Researcher: A single phenylalanine is the only aromatic residue at this site on the plasmid maintenance system killer protein from Pasteurellaceae.

The target sequence is: MIMHFACPDTKRFFNGERFVRFISCERLAIRKLQQLNAATSLEFLTKLPNNKLETTLYNHVSYYNLKINEQWSLLFLWDHNSPTDVKLVDMKEV

The 66-residue starting minibinder is: SEDEKILNYLKIQVDNPGLDFTIEEMKTAFSYIGPETQRRVLIYTYERRKGKEELLEALLKVAASN

Structure prediction before any mutation:
Amino acid sequence: MIMHFACPDTKRFFNGERFVRFISCERLAIRKLQQLNAATSLEFLTKLPNNKLETTLYNHVSYYNLKINEQWSLLFLWDHNSPTDVKLVDMKEV
Amino acid sequence: SEDEKILNYLKIQVDNPGLDFTIEEMKTAFSYIGPETQRRVLIYTYERRKGKEELLEALLKVAASN
Repeated sequence: MIMHFACPDTKRFFNGERFVRFISCERLAIRKLQQLNAATSLEFLTKLPNNKLETTLYNHVSYYNLKINEQWSLLFLWDHNSPTDVKLVDMKEV
Repeated sequence: SEDEKILNYLKIQVDNPGLDFTIEEMKTAFSYIGPETQRRVLIYTYERRKGKEELLEALLKVAASN
């Protein structure tokens, strides 16, 4: 279960609010957020087909990066067997 | 429980036709839960089986191979 979101827009988006800037990735991003919310381990995420899990430096912190498409990724940390600090990020701005 | 998190994920996928989920993703998540939880998923899917017959068959095969 997602324990913490890094920004209010990502939390609102996960809870069903529509955002113009997320429209291009909306369907796939919601699906990946649902997978992240169900994750009991990082292995669960890596074993699901079509998931690409990497690490990325973001604000000088090494984040897990679950790729959505060429532009968008979910960045998160992993603590107490749960995803934390979850944010939907435009990787062109990283 | 950890099985409950994956159960809830699987229910959401069963309830939301038209999302771009693959049967392989469902089979993978289903393989992470124990036999009692698998039975609950099978019942849930069976009750809602219209348009999901291929999914139900795939999950039954996973359960039978355990």

How do the two meet?

Modeller: The structures and outcomes here are all computed, with no measured affinities behind them. The binder's first helix lies against target Gln34, Gln35, Ala38 and Thr40, and its second against Lys47, Leu48 and Pro49. Both reach target Phe44, while the loop between them passes target Arg31.

Researcher: What does Y32F do in the second helix?

Modeller: It is predicted to improve binding greatly, and this design becomes the reference. Binder Tyr32 rests on target Phe44 and Lys47; Phe32 keeps both and adds Glu43, although binder Phe21 eases away from target Arg31. Only a hydroxyl is removed, which suggests that this patch suits a ring but poorly accommodates that polar tip.

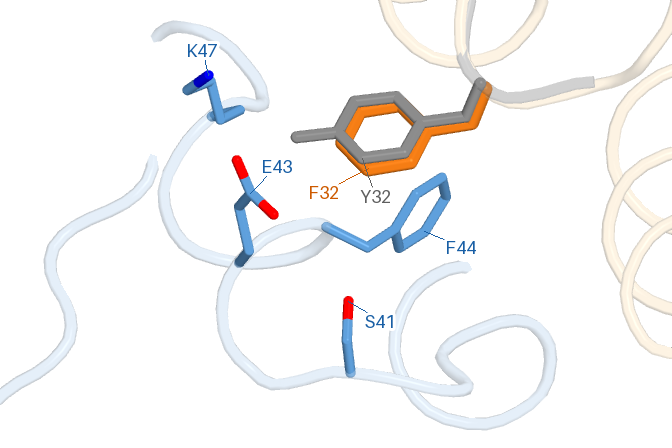
Y32F beside target Ser41, Glu43, Phe44 and Lys47, with the old side chain gray, the new one orange and the target's residues blue. The close-ups each come from a single predicted structure, whose polar contacts are dashed; the description keeps to bonds found in a majority of the models.

Researcher: With Phe32 kept, what about E2F in the first helix and F21I in the loop?

Modeller: That design ranks far worse. Binder residue 2 touches target Thr40 either way, and residue 21 still only grazes target Arg31. The contacts do not explain the drop.

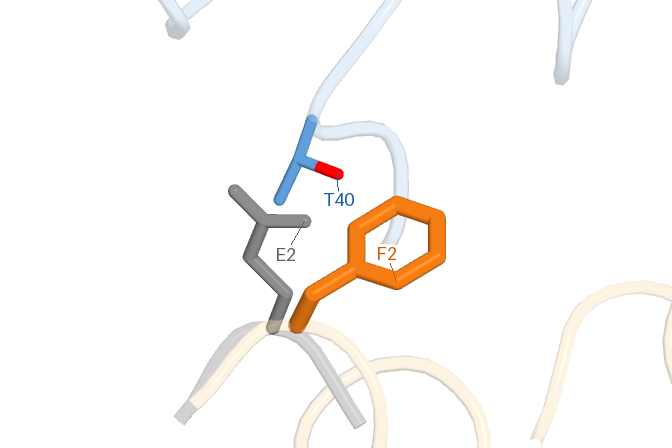
E2F next to target Thr40.

Researcher: And K5I with E25F, one in each helix?

Modeller: Together they are expected to reduce affinity sharply. In the reference, binder Lys5 meets target Met1, Ala38 and Thr40, and binder Glu25 lies against Pro49. The variant cannot be placed reliably, so it is only an inference that these positions prefer polar side chains to greasy ones.

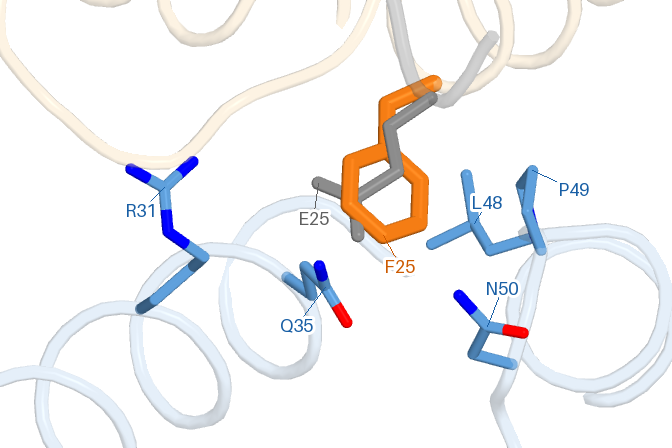
E25F among target Arg31, Gln35, Leu48, Pro49 and Asn50.

Researcher: How do Y9H in the first helix and T28D in the second fare?

Modeller: The pair is predicted to be strongly deleterious. Binder Tyr9 normally covers target Gln34, Gln35 and Ala38, while Thr28 sits on target Lys47 and Leu48. No dependable arrangement emerges afterwards. A smaller ring, a charge beside leucine, or both could be responsible.

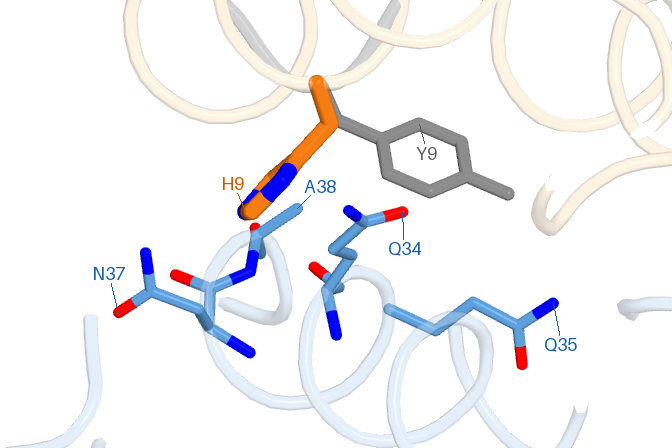
Y9H laid onto the reference pose, with target Gln34, Gln35, Asn37 and Ala38.

Researcher: What about Y9L alone?

Modeller: It ranks far worse. Leucine retains the tyrosine's partners and even reaches target Phe44, but binder Gln13 loses its hydrogen bond to target Gln34. Hydrophobic contact alone seems insufficient; tyrosine's flat ring and hydroxyl may fit these glutamines better.

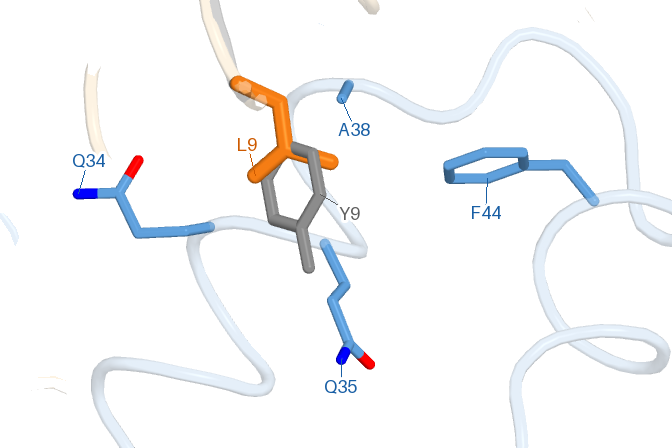
Y9L against target Gln34, Gln35, Ala38 and Phe44.

Researcher: Suppose the loop change N16L comes with F32V.

Modeller: That is expected to hurt badly. Binder Asn16 has no lasting target contact to lose, whereas Phe32 lies across target Glu43, Phe44 and Lys47. The missing ring is a plausible cause, but the new placement is uncertain and the changes are not separated.

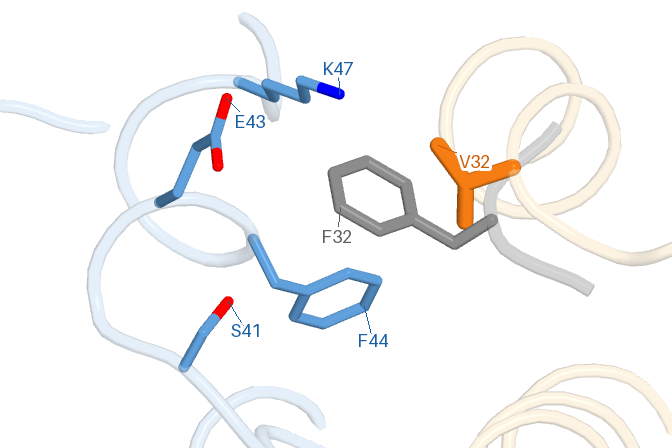
F32V near target Ser41, Glu43, Phe44 and Lys47.

Researcher: What happens with I6A and I12V, both in the first helix?

Modeller: They are predicted to impair binding severely. Binder Ile6 leans on target Phe44 in the reference, and Ile12 just brushes target Gln34. Shortening both may remove packing at the interface or within the binder, though there is no trustworthy complex to show which.

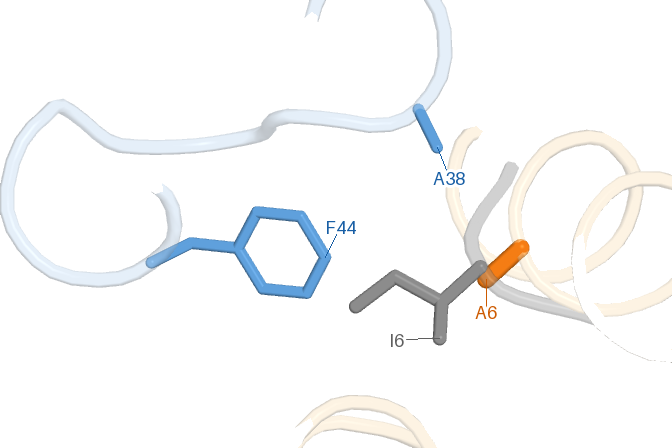
I6A with target Ala38 and Phe44.

Researcher: And if K5I is paired with F32V?

Modeller: The design ranks far worse. Binder Ile5 keeps target Met1 and Ala38 but loses Thr40, and Val32 touches only target Phe44, giving up Glu43 and Lys47. Both branched replacements appear to lack the reach of the originals, and either could account for the loss.

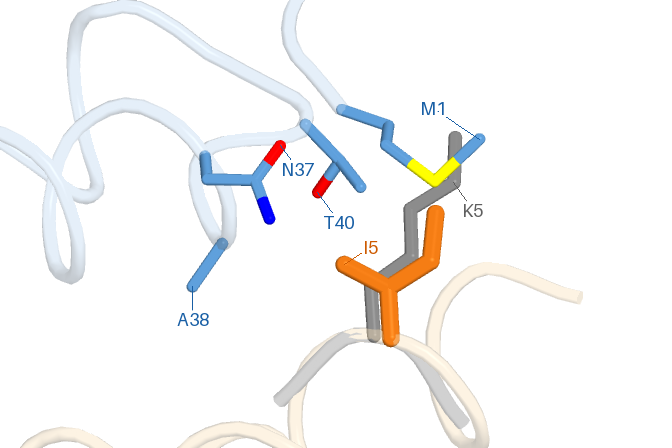
K5I beside target Met1, Asn37, Ala38 and Thr40.

Researcher: How about K5I with E25K?

Modeller: Those changes are expected to reduce affinity greatly. It is unclear what replaces the contacts of binder Lys5 around target Ala38, or of Glu25 with target Pro49, because the binder finds no convincing position. Lys25 would put a positive charge near target Arg31, which may repel it.

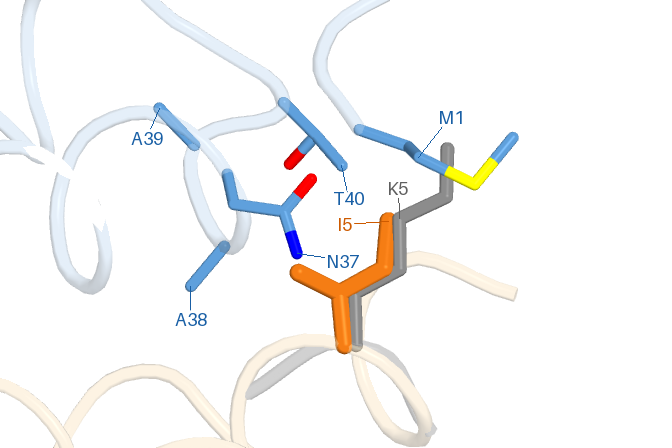
K5I overlaid on the reference pose, with target Met1, Asn37, Ala38, Ala39 and Thr40.

Researcher: What comes of Y9Q plus A29L in the second helix?

Modeller: The combination is predicted to be highly deleterious, and its geometry is unresolved. Glutamine removes the ring lying over target Gln34, Gln35 and Ala38. Binder Ala29 already touches target Phe44, so leucine might crowd that spot.

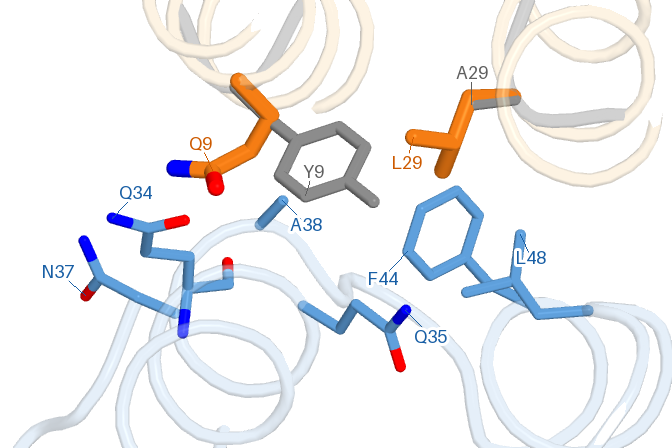
Y9Q and A29L on the reference pose, with target Gln34, Gln35, Asn37, Ala38, Phe44 and Leu48.

Researcher: And Y9G with E25G?

Modeller: This ranks far worse, with no reliable fit to the target. Glycine strips away the side chains that meet target Gln34, Gln35, Ala38 and Pro49. Its flexibility could also loosen both binder helices.

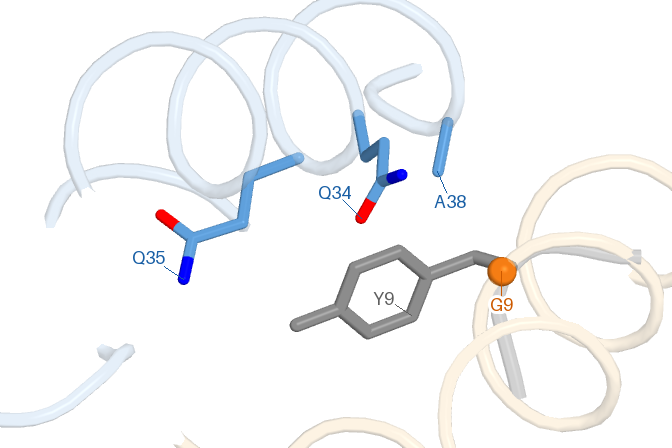
Y9G placed on the reference pose, with target Gln34, Gln35 and Ala38.

Researcher: What do T28E and F32K do together?

Modeller: They are expected to hurt a great deal. Binder Thr28 and Phe32 cover target Glu43, Phe44, Lys47 and Leu48 between them. The variant's contacts are uncertain, but charged groups probably sit poorly against the target's phenylalanine and leucine.

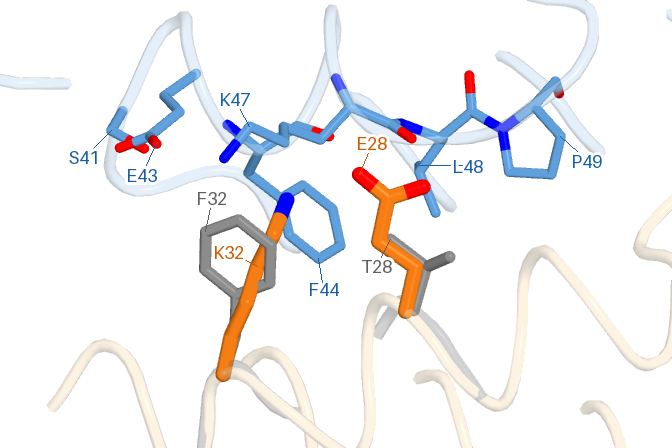
F32K and T28E superposed on the reference pose, with target Ser41, Glu43, Phe44, Lys47, Leu48 and Pro49.

Researcher: What about D20G in the loop?

Modeller: It is predicted to be neutral, so the reference stands. Binder residue 20 hydrogen bonds to target Arg31 through its backbone before and after, which presumably makes the side chain dispensable.

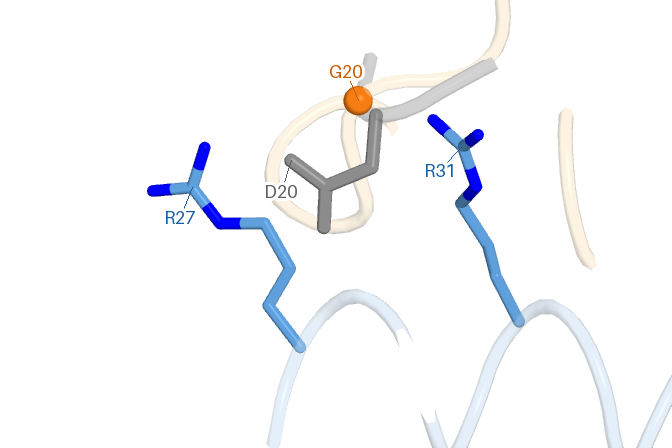
D20G near target Arg27 and Arg31.

Researcher: And T28E by itself?

Modeller: It is predicted to impair binding. Binder Glu28 meets target Lys47 and Leu48 just as threonine does, so the contacts offer no clear cause. Perhaps a carboxylate beside leucine costs more than the nearby lysine repays.

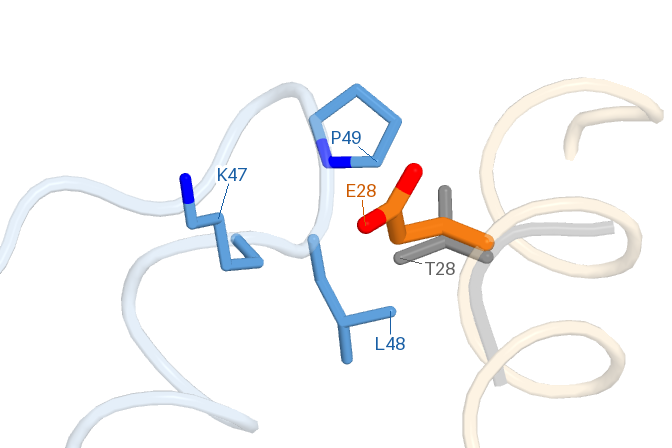
T28E against target Lys47, Leu48 and Pro49.

Researcher: How does E2Q with Y9R compare?

Modeller: It ranks far worse. Binder Glu2 touches target Thr40 and Tyr9 spans target Gln34, Gln35 and Ala38, but their replacements cannot be located with confidence. Arginine may be a poor substitute for the ring, as other residues at position 9 seem to be, though E2Q could contribute.

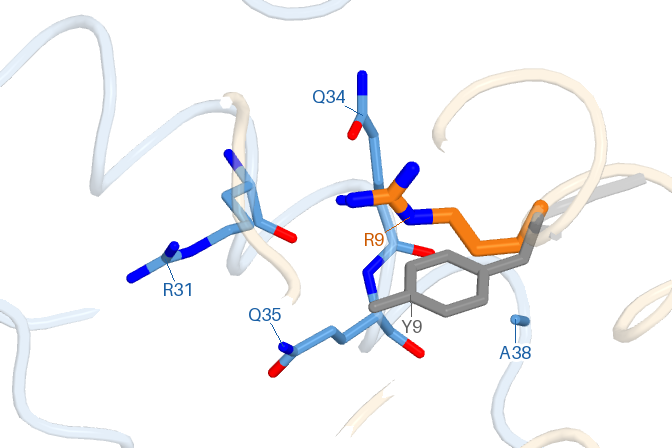
Y9R laid onto the reference pose, with target Arg31, Gln34, Gln35 and Ala38.

Researcher: What if D20G comes with F21Y?

Modeller: The pair is expected to enhance affinity, and both changes join Phe32 in the reference. Binder Gly20 keeps the backbone bond to target Arg31, and Tyr21 only skims that residue, as phenylalanine does. The backbone of binder Leu19 now also hydrogen bonds to Arg31. Since D20G alone is neutral, the tyrosine, perhaps aided by glycine, may reposition the loop.

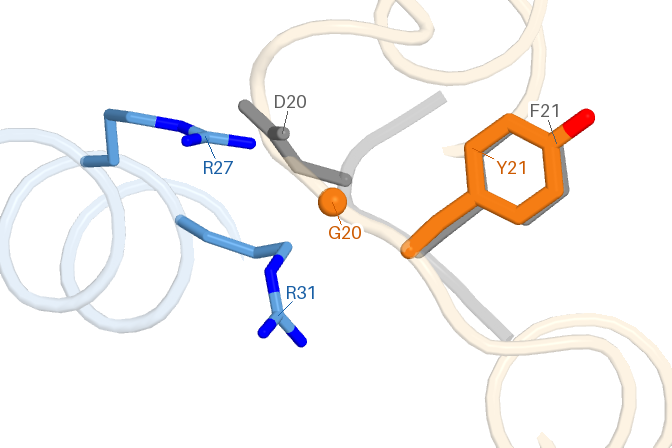
D20G and F21Y beside target Arg27 and Arg31.

Researcher: From there, what do K5N and F32W do?

Modeller: Together they are predicted to be neutral, and neither is kept. Binder Asn5 holds target Ala38 but loses Thr40, while Trp32 retains target Glu43, Phe44 and Lys47. A larger ring appears tolerable, unless the two changes offset each other.

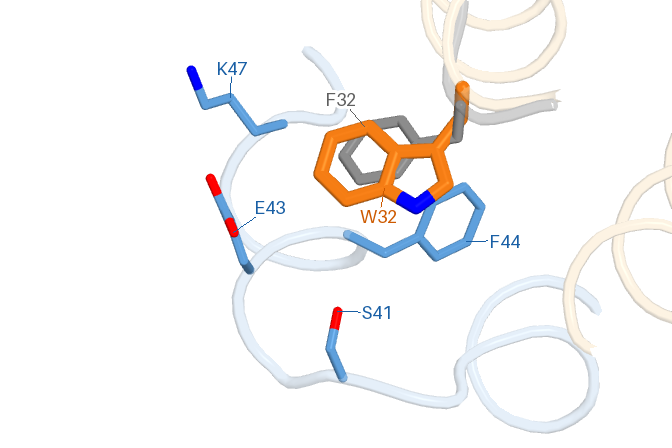
F32W with target Ser41, Glu43, Phe44 and Lys47.

Researcher: And G18E with L19N in the loop?

Modeller: They are predicted to be beneficial, giving a new reference. Binder residue 18 trades a backbone hydrogen bond to target Arg27 for packing against it. Residue 19 loses target Ile30 but keeps its backbone bond to Arg31, which binder Gln13 now touches too. An acidic, more polar loop plausibly suits these arginines, although neither change can be credited alone.

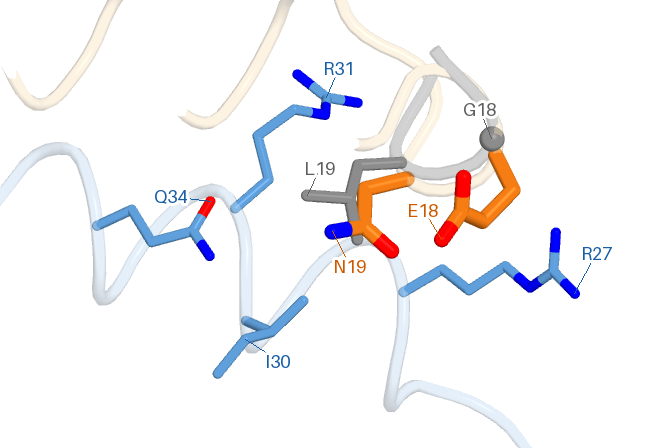
L19N and G18E among target Arg27, Ile30, Arg31 and Gln34.

Researcher: What about Q13S in the first helix with E25D in the second?

Modeller: That design ranks worse. Binder Ser13 loses glutamine's hydrogen bond to target Gln34 and its contact with Arg31. Binder Glu25, which in this reference forms a salt bridge with Arg31 and touches Pro49, gives way to an aspartate that hydrogen bonds to target Gln35 and Asn50 and meets Leu48. Binder Thr22 also bonds to Asn50, but Asn19 lets go of Arg31. The new bonds apparently fail to make up for those lost.

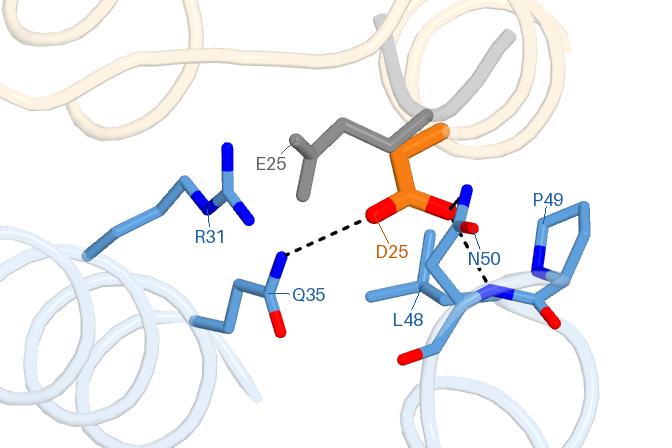
E25D near target Arg31, Gln35, Leu48, Pro49 and Asn50.

Researcher: Which design is best overall?

Modeller: The one carrying G18E, L19N, D20G, F21Y and Y32F. It ranks far better than the start, and its interface is predicted with confidence.

Its sequence is: SEDEKILNYLKIQVDNPENGYTIEEMKTAFSFIGPETQRRVLIYTYERRKGKEELLEALLKVAASN

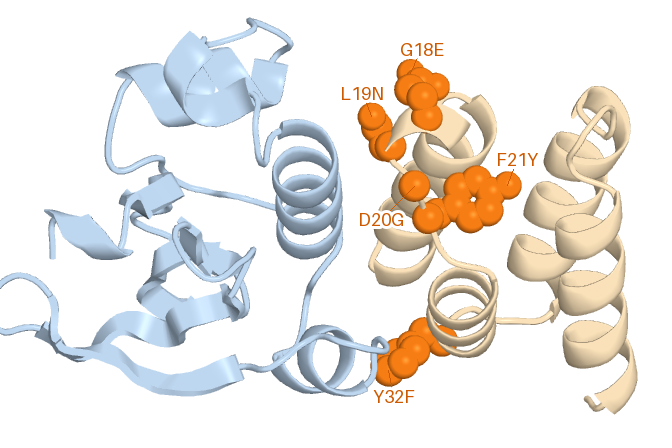
The whole final complex, with the target pale blue, the binder pale orange and the side chains that differ from the start as orange spheres.

Researcher: So what does this target want from a binder?

Modeller: The predictions favor a nonpolar cover for target Phe44, made of binder Ile6, a small Ala29 and phenylalanine at 32, where tryptophan may also serve. They favor tyrosine at binder position 9, which in the best design also hydrogen bonds to target Gln35, and threonine over an acid at 28. Around target Arg31 and Gln34, they prefer the reach of binder Gln13 and Glu25, plus a polar loop that offers its backbone to Arg31 and Glu18 to target Arg27.

They argue against tyrosine at binder position 32, leucine at 9 and glutamate at 28. Less certainly, because those changes come in pairs, they also disfavor losing the ring at 32, shrinking 6, enlarging 29, putting greasy side chains at 2, 5 or 25, and reversing the charge at 25.